Fitting a minibinder to the helical face of a carrier domain

A protein surface that mixes oily and acidic side chains poses an awkward chemical problem. Methionine, isoleucine and leucine gain from being covered, while nearby carboxylates pay a price for losing their water. A binder has to shelter the first group while leaving the second solvated or giving it a partner. The site in this study, a largely helical face of a carrier domain-containing protein from Actinomycetes, was such a surface.

The target sequence was: MSATTPAPVASSAPWDPRFEQVLRGALRLLSPGDVLAPDTCLSAAGMDSMSTIDTLMQLEDIYEVTFPDDRLTGETFATPGALWAVLGELRAAG

The starting design, an 84-residue minibinder, was: QSERYYFDVEVGDRTVEIPVGVRYSKDTVTVLAMDNDTLVRLKNVDESNTITIEAKPDGSLEVREVDKDGNVVQSVVDKRKAAQ

In silico complex, binder last:
């Protein structure tokens, strides 16, 4: 029972729990038990333009960053991985 | 604290709805507008001023803050179209 062999367990998420909570709040079509993966299509999971705005506002507040205008793109908000990568760049600059 | 609105914007002979978010922080009011894959932001907006949105002929979106006298206090254009 106490095996130490690597299992098909998700590595630690590349993002922290606050980021995931914000995204899950915007993803109307994602069930609580579903995995939020770095390549999950956010729009297919239920994120629309208004919830994109909400997500941006929440992340800027929580992480005390401001997304530069050239990062306010559909590519940034296409997947959790893309969004987290930009957020990580902004956090490192601070 | 945030508020959400939809603006009706004329594009040629059609009207499209542009979602707009307003974020209130301790020191600032920020307005965000999104059109498809693009998002435009105005910072430090005065709550008593008016926000207008215009779709430009080149497909870009211009968001303006306008005071009571009609003066444009600030404007931001979606630069992704201008970079073409």
């Amino acid at each position: 029972m106490s095996a130490t062999t690597p299992a098909p367990v998700a590595s630690s998420a590349p993002w922290d729990p606050r980021f995931e909570q914000v995204l899950r709040g915007a993803l109307r079509l994602l069930s609580p038990g579903d995995v939020l993966a770095p390549d999950t299509c956010l729009s297919a999971a239920g994120m629309d333009s208004m919830s994109t705005i909400d997500t941006l506002m929440q992340l800027e507040d929580i992480y005390e960053v401001t997304f530069p205008d050239d990062r306010l793109t559909g590519e940034t908000f296409a997947t959790p991985g893309a969004l987290w990568a930009v957020l990580g760049e902004l956090r490192a600059a601070g | 604290q945030s508020e959400r609105y939809y603006f009706d914007v004329e594009v040629g002979d059609r009207t499209v709805e542009i979602p707009v978010g307003v974020r209130y922080s301790k020191d600032t009011v920020t307005v965000l507008a999104m059109d498809n894959d693009t998002l435009v932001r105005l910072k430090n907006v005065d709550e008593s001023n008016t926000i207008t949105i215009e779709a430009k002929p080149d497909g870009s979106l211009e968001v303006r803050e306008v005071d009571k006298d009609g003066n444009v206090v600030q404007s931001v254009v979606d630069k992704r179209k201008a970079a073409q």

Nothing here was measured: the structures were models, and every effect on binding was a computational judgement of a predicted interface.

At the start, the binder laid several strands across a hydrophobic patch formed by the target's M50, I53, L56, M57 and L72. Binder arginines reached the acids around it, D54, E60 and D61. A script chose the swaps, and each mutant was compared with the parent sequence, meaning the best design up to that point.

The first mutant carried R4→L, in the binder's first strand. The arginine had rested against target M50 and D54 and formed a salt bridge with the latter. The mutant ranked higher and became the parent sequence. Leucine gave up the salt bridge, stayed against both residues and also reached target M57. Covering the methionines with a nonpolar side chain was probably worth more than an ion pair in competition with water.

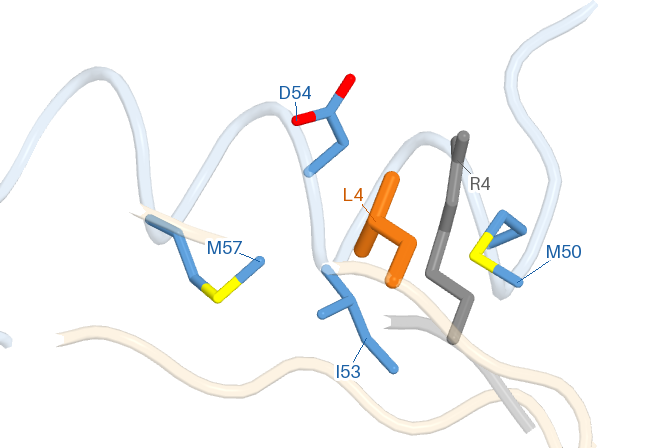
R4→L beside target M50, I53, D54 and M57, with the old side chain in gray, the new one in orange and target residues in blue. Each close-up shows one of several predicted models, with close polar atoms joined by dashes; the text counts only contacts that most of the models share.

Next came L4→W, A33→G and D35→H together. L4 had covered target M50, D54 and M57, while A33 in the third strand grazed I53 and the loop residue D35 grazed S49. Predicted affinity was far lower, and no reliable complex emerged. Tryptophan may have been too bulky, or glycine may have loosened the strand, but the swaps could not be judged separately.

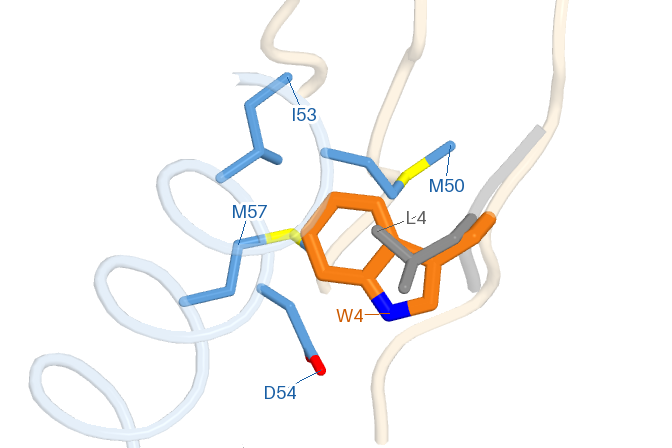
L4→W, overlaid on the parent's pose, near target M50, I53, D54 and M57.

Another mutant combined L4→V, R23→I, M34→H and R41→Y. Besides shortening the leucine, it replaced M34, which lay against target S49, T52 and I53, and both arginines paired with target E60, of which R23 also touched M57. It ranked far lower, with no trustworthy binding pose. Leaving E60 without a positive partner was a plausible cause, though the reshaped hydrophobic contacts could have mattered as much.

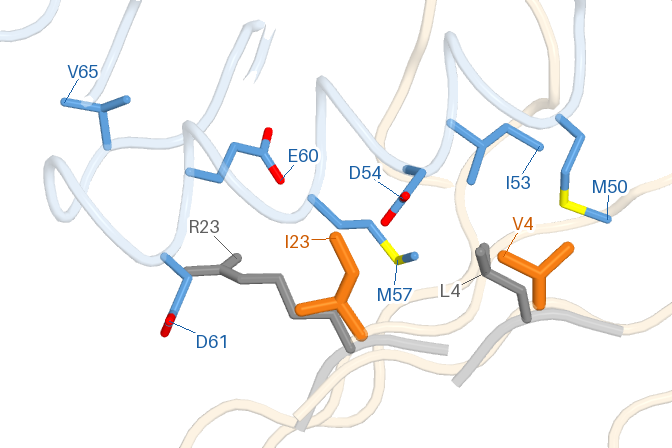
R23→I and L4→V on the parent's pose, with target M50, I53, D54, M57, E60, D61 and V65.

L32→R was tested alone. This third-strand leucine sat in the middle of the patch, touching target I53, L56 and M57. The swap was predicted to be strongly deleterious, and the binder could no longer be placed with confidence. Although target E60 lay nearby, arginine would presumably have had to bury its charge among nonpolar side chains.

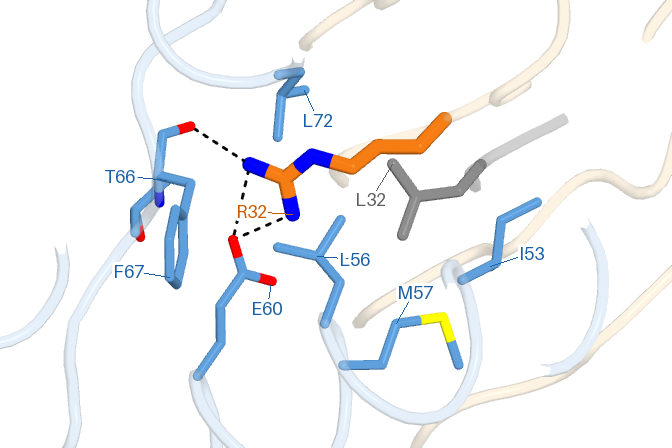
L32→R among target I53, L56, M57, E60, T66, F67 and L72.

E3→A, L4→E, A33→Q and D35→N arrived as a group. Of the old residues, only L4 made substantial contact, while E3, A33 and D35 brushed target M57, I53 and S49, respectively. The mutant fell far below the parent sequence and had no dependable pose. Glutamate at position 4 was the natural suspect, since it would put a negative charge beside target D54, but it was never tried alone.

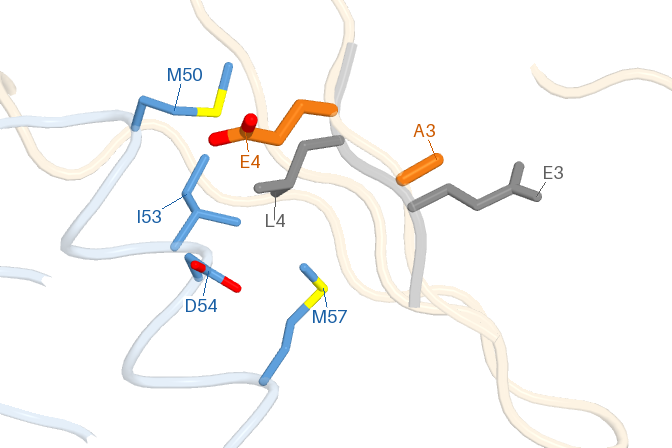
L4→E and E3→A, superimposed on the parent's pose, near target M50, I53, D54 and M57.

Y5→F removed a hydroxyl from a first-strand residue that only skimmed target M50. It was predicted to be neutral, and the parent sequence was kept. Phenylalanine touched M50 just as lightly. Neighbouring side chains in a strand point to opposite faces, which would explain why position 5 had so little contact while L4 and Y6 both met the target.

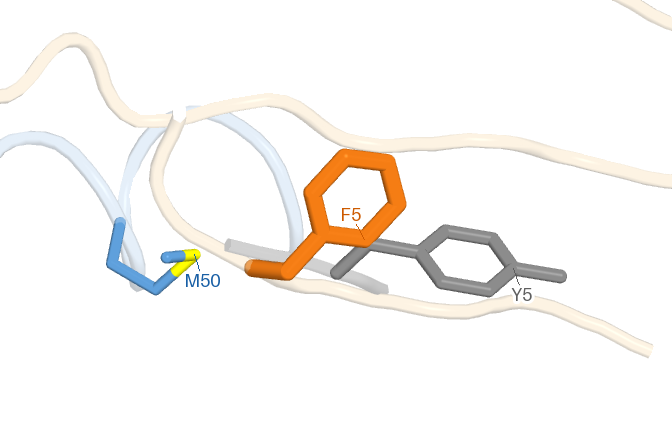
Y5→F near target M50.

P19→K changed a second-strand proline that nestled against target S49, M50 and I53. Predicted affinity dropped sharply, and the modelled pose became unreliable. A long, charged lysine was likely a poor match for a close, largely nonpolar contact, even with target D54 in the neighbourhood.

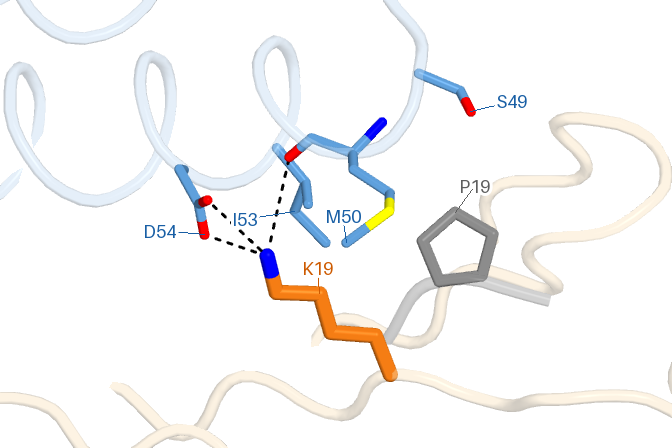
P19→K beside target S49, M50, I53 and D54.

M34→E was also a single swap, at the third-strand methionine spanning target S49, T52 and I53. This mutant ranked far lower and yielded no convincing complex. Serine and threonine can donate hydrogen bonds, but they apparently could not compensate for drying out a carboxylate beside I53. Methionine could cover that mixed surface without the same cost.

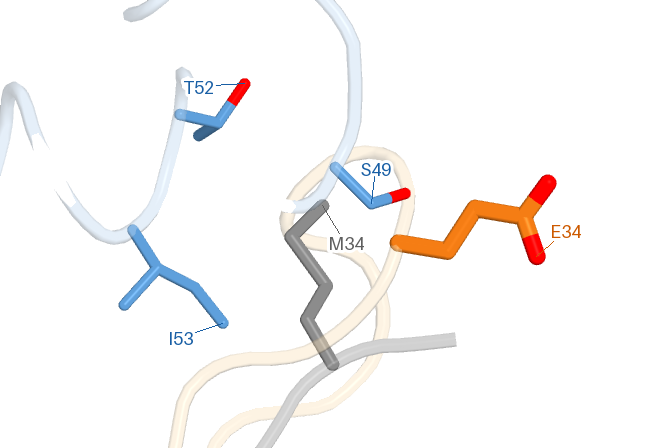
M34→E, placed on the parent's pose, with target S49, T52 and I53.

The following mutant brought together P19→A, L32→F, I51→V and D78→R. P19 had touched target S49, M50 and I53, and L32 had touched I53, L56 and M57. Binder I51 and D78, in the fifth and seventh strands, had no consistent contact. The combination was predicted to be beneficial, and all four swaps passed into the parent sequence.

Alanine kept S49 and M50 but lost I53, phenylalanine covered the same residues as leucine, and V51 stayed off the target. R78 formed hydrogen bonds to the backbone of target D69 and L72. Elsewhere, binder L4 and L39 gained contact with I53, R41 added a salt bridge to target D69, and R23 no longer packed closely against E60. Fuller coverage of the patch or the new polar contacts might have explained the gain, but no swap could claim it alone.

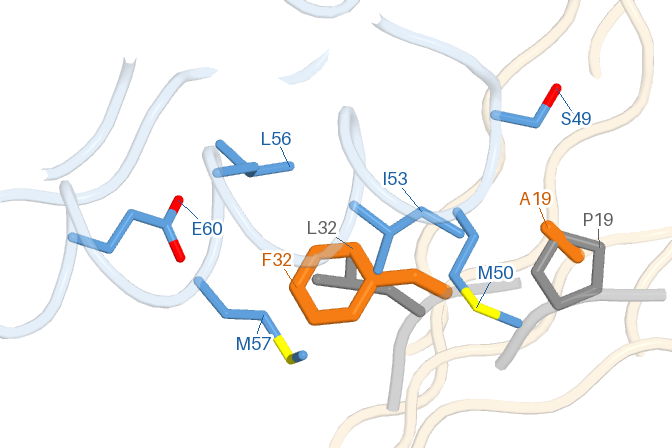
L32→F and P19→A with target S49, M50, I53, L56, M57 and E60.

F32→W, A33→R and R78→M were then applied together. F32 had covered target I53, L56 and M57, A33 had grazed I53, and R78 had bonded to the backbone of D69 and L72. Predicted affinity was much lower, with no credible pose. Tryptophan may have overfilled the centre, although the charge added at 33 and the hydrogen-bond donor removed at 78 offered other explanations.

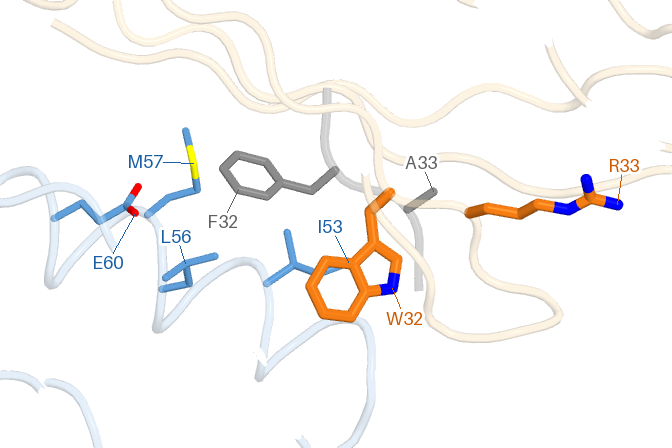
F32→W and A33→R near target I53, L56, M57 and E60.

Q1→S, S2→P and D8→E altered the binder's N-terminal loop and first strand. Only S2 had a steady contact, with target M57. The mutant ranked higher and took over as the parent sequence. P2 also lay against M57, S1 and E8 made no lasting contact, and binder R23 and L39 lost their packing on M57 and I53, respectively. Proline might have stiffened the terminus, but the contacts did not account for the improvement.

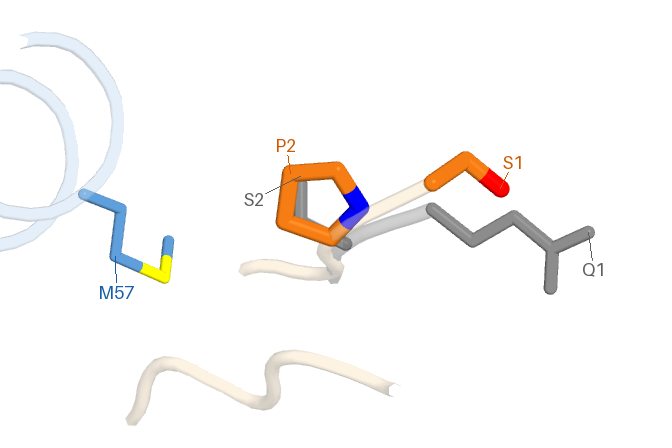
S2→P and Q1→S with target M57.

L4→Y, Y5→V, A19→Q and R41→M formed the next set. L4 had covered target M50, I53, D54 and M57, Y5 had skimmed M50, and A19 had met S49 and M50. R41, in the fourth strand, had paired with target E60 and D69, hydrogen-bonded to the F67 backbone and leaned on L72. The set was predicted to be highly deleterious and left the pose uncertain. Methionine could not reproduce the arginine's polar network, though crowding at positions 4 and 19 may also have contributed.

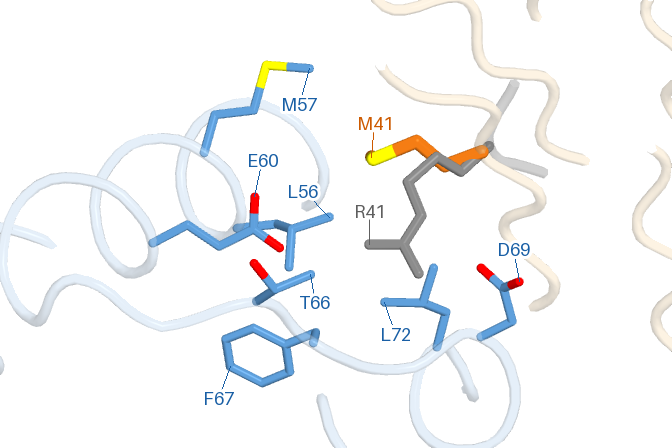
R41→M among target L56, M57, E60, T66, F67, D69 and L72.

A82→Y enlarged a residue in the binder's C-terminal tail that had no regular contact with the target. Predicted affinity was about the same, and the swap was not retained. The tyrosine did reach target T52, T73 and G74. Perhaps the cost of pinning down a mobile tail offset what this peripheral contact offered.

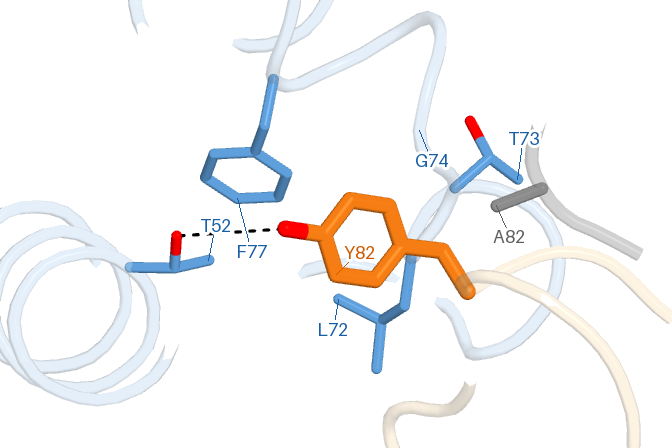
A82→Y, with the old binder overlaid on the new pose, near target T52, L72, T73, G74 and F77.

V77→S replaced a seventh-strand valine with no stable hold on the target. The mutant ranked level with the parent sequence, which stayed in place. Serine made no steady contact either, so the interface probably had little stake in this side chain.

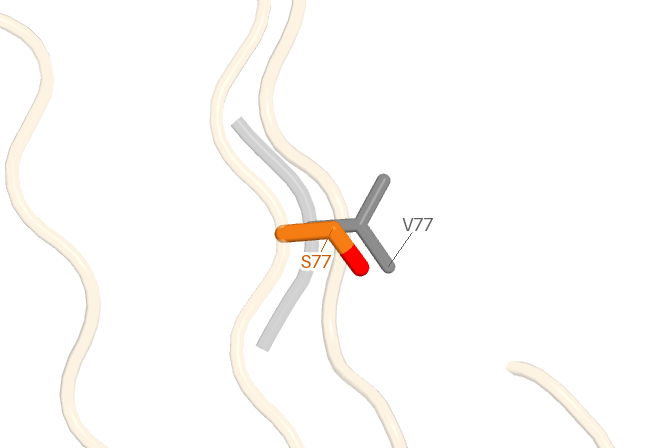
V77→S, with no target residue close enough to be shown.

Y5→F returned alongside D69→N in a binder loop and V73→L in the seventh strand. Y5 had lightly touched target M50, and the other two had no persistent contact. The trio was predicted to be neutral and was not carried forward. The new residues were just as remote, consistent with conservative swaps outside the interface mattering little.

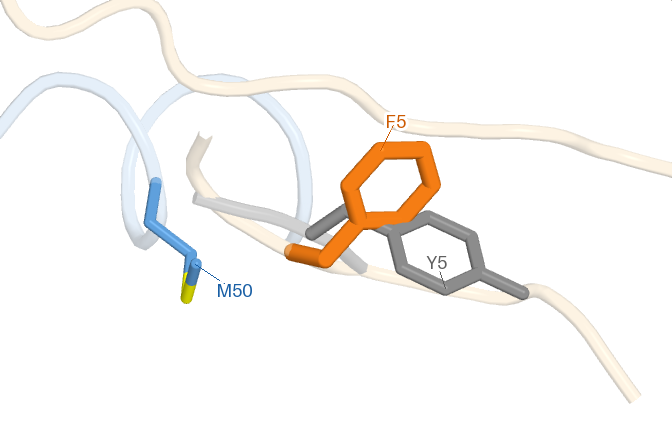
Y5→F beside target M50.

L4→R, F32→P, M34→P and R78→V were made in one mutant. L4, F32 and M34 had together covered most of the hydrophobic patch, while R78 by now only brushed target D69 and L72. The mutant ranked far lower, without a well-defined complex. Arginine at position 4 had been compatible with the starting pose, so the prolines were likelier culprits: each would remove a backbone hydrogen-bond donor from the third strand, along with a larger contacting side chain.

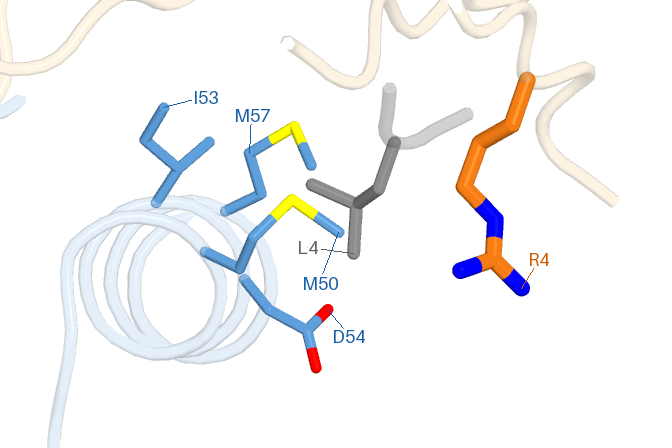
L4→R, laid over the parent's pose, near target M50, I53, D54 and M57.

The best design overall was therefore the one that added Q1→S, S2→P and D8→E to the earlier R4→L, P19→A, L32→F, I51→V and D78→R. It ranked far higher than the start and had a confidently predicted interface.

Its sequence was: SPELYYFEVEVGDRTVEIAVGVRYSKDTVTVFAMDNDTLVRLKNVDESNTVTIEAKPDGSLEVREVDKDGNVVQSVVRKRKAAQ

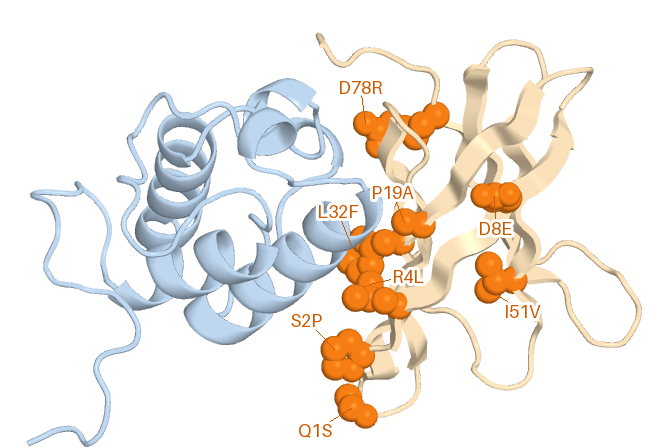
The final complex, with the target in pale blue, the binder in pale orange and side chains that differ from the start as orange spheres.

For this target, the predictions favored a nonpolar centre with positive charge at its acidic edge. At binder position 4, leucine over target M50, I53, D54 and M57 was the only gain traced to a single swap. Position 32 suited leucine or phenylalanine against I53, L56 and M57, position 34 suited methionine across S49, T52 and I53, and position 19 accepted a compact proline or alanine beside S49 and M50. Binder P2, Y6 and L39 extended the cover to target M57, M50 and L72, respectively, and the D35 backbone hydrogen-bonded to S49. At the edge, binder R23 and R41 paired with target E60, and R41 also engaged D69 and the F67 backbone, although neither arginine was tested alone.

The clearest things to avoid were the charged side chains tried at positions 19, 32 and 34, each of which was enough to undo the predicted pose. Large aromatics at 4, tryptophan at 32, prolines in the third strand and loss of the edge arginines also looked unfavorable, but only in combination with other swaps. Extra contact from the tail brought no predicted benefit.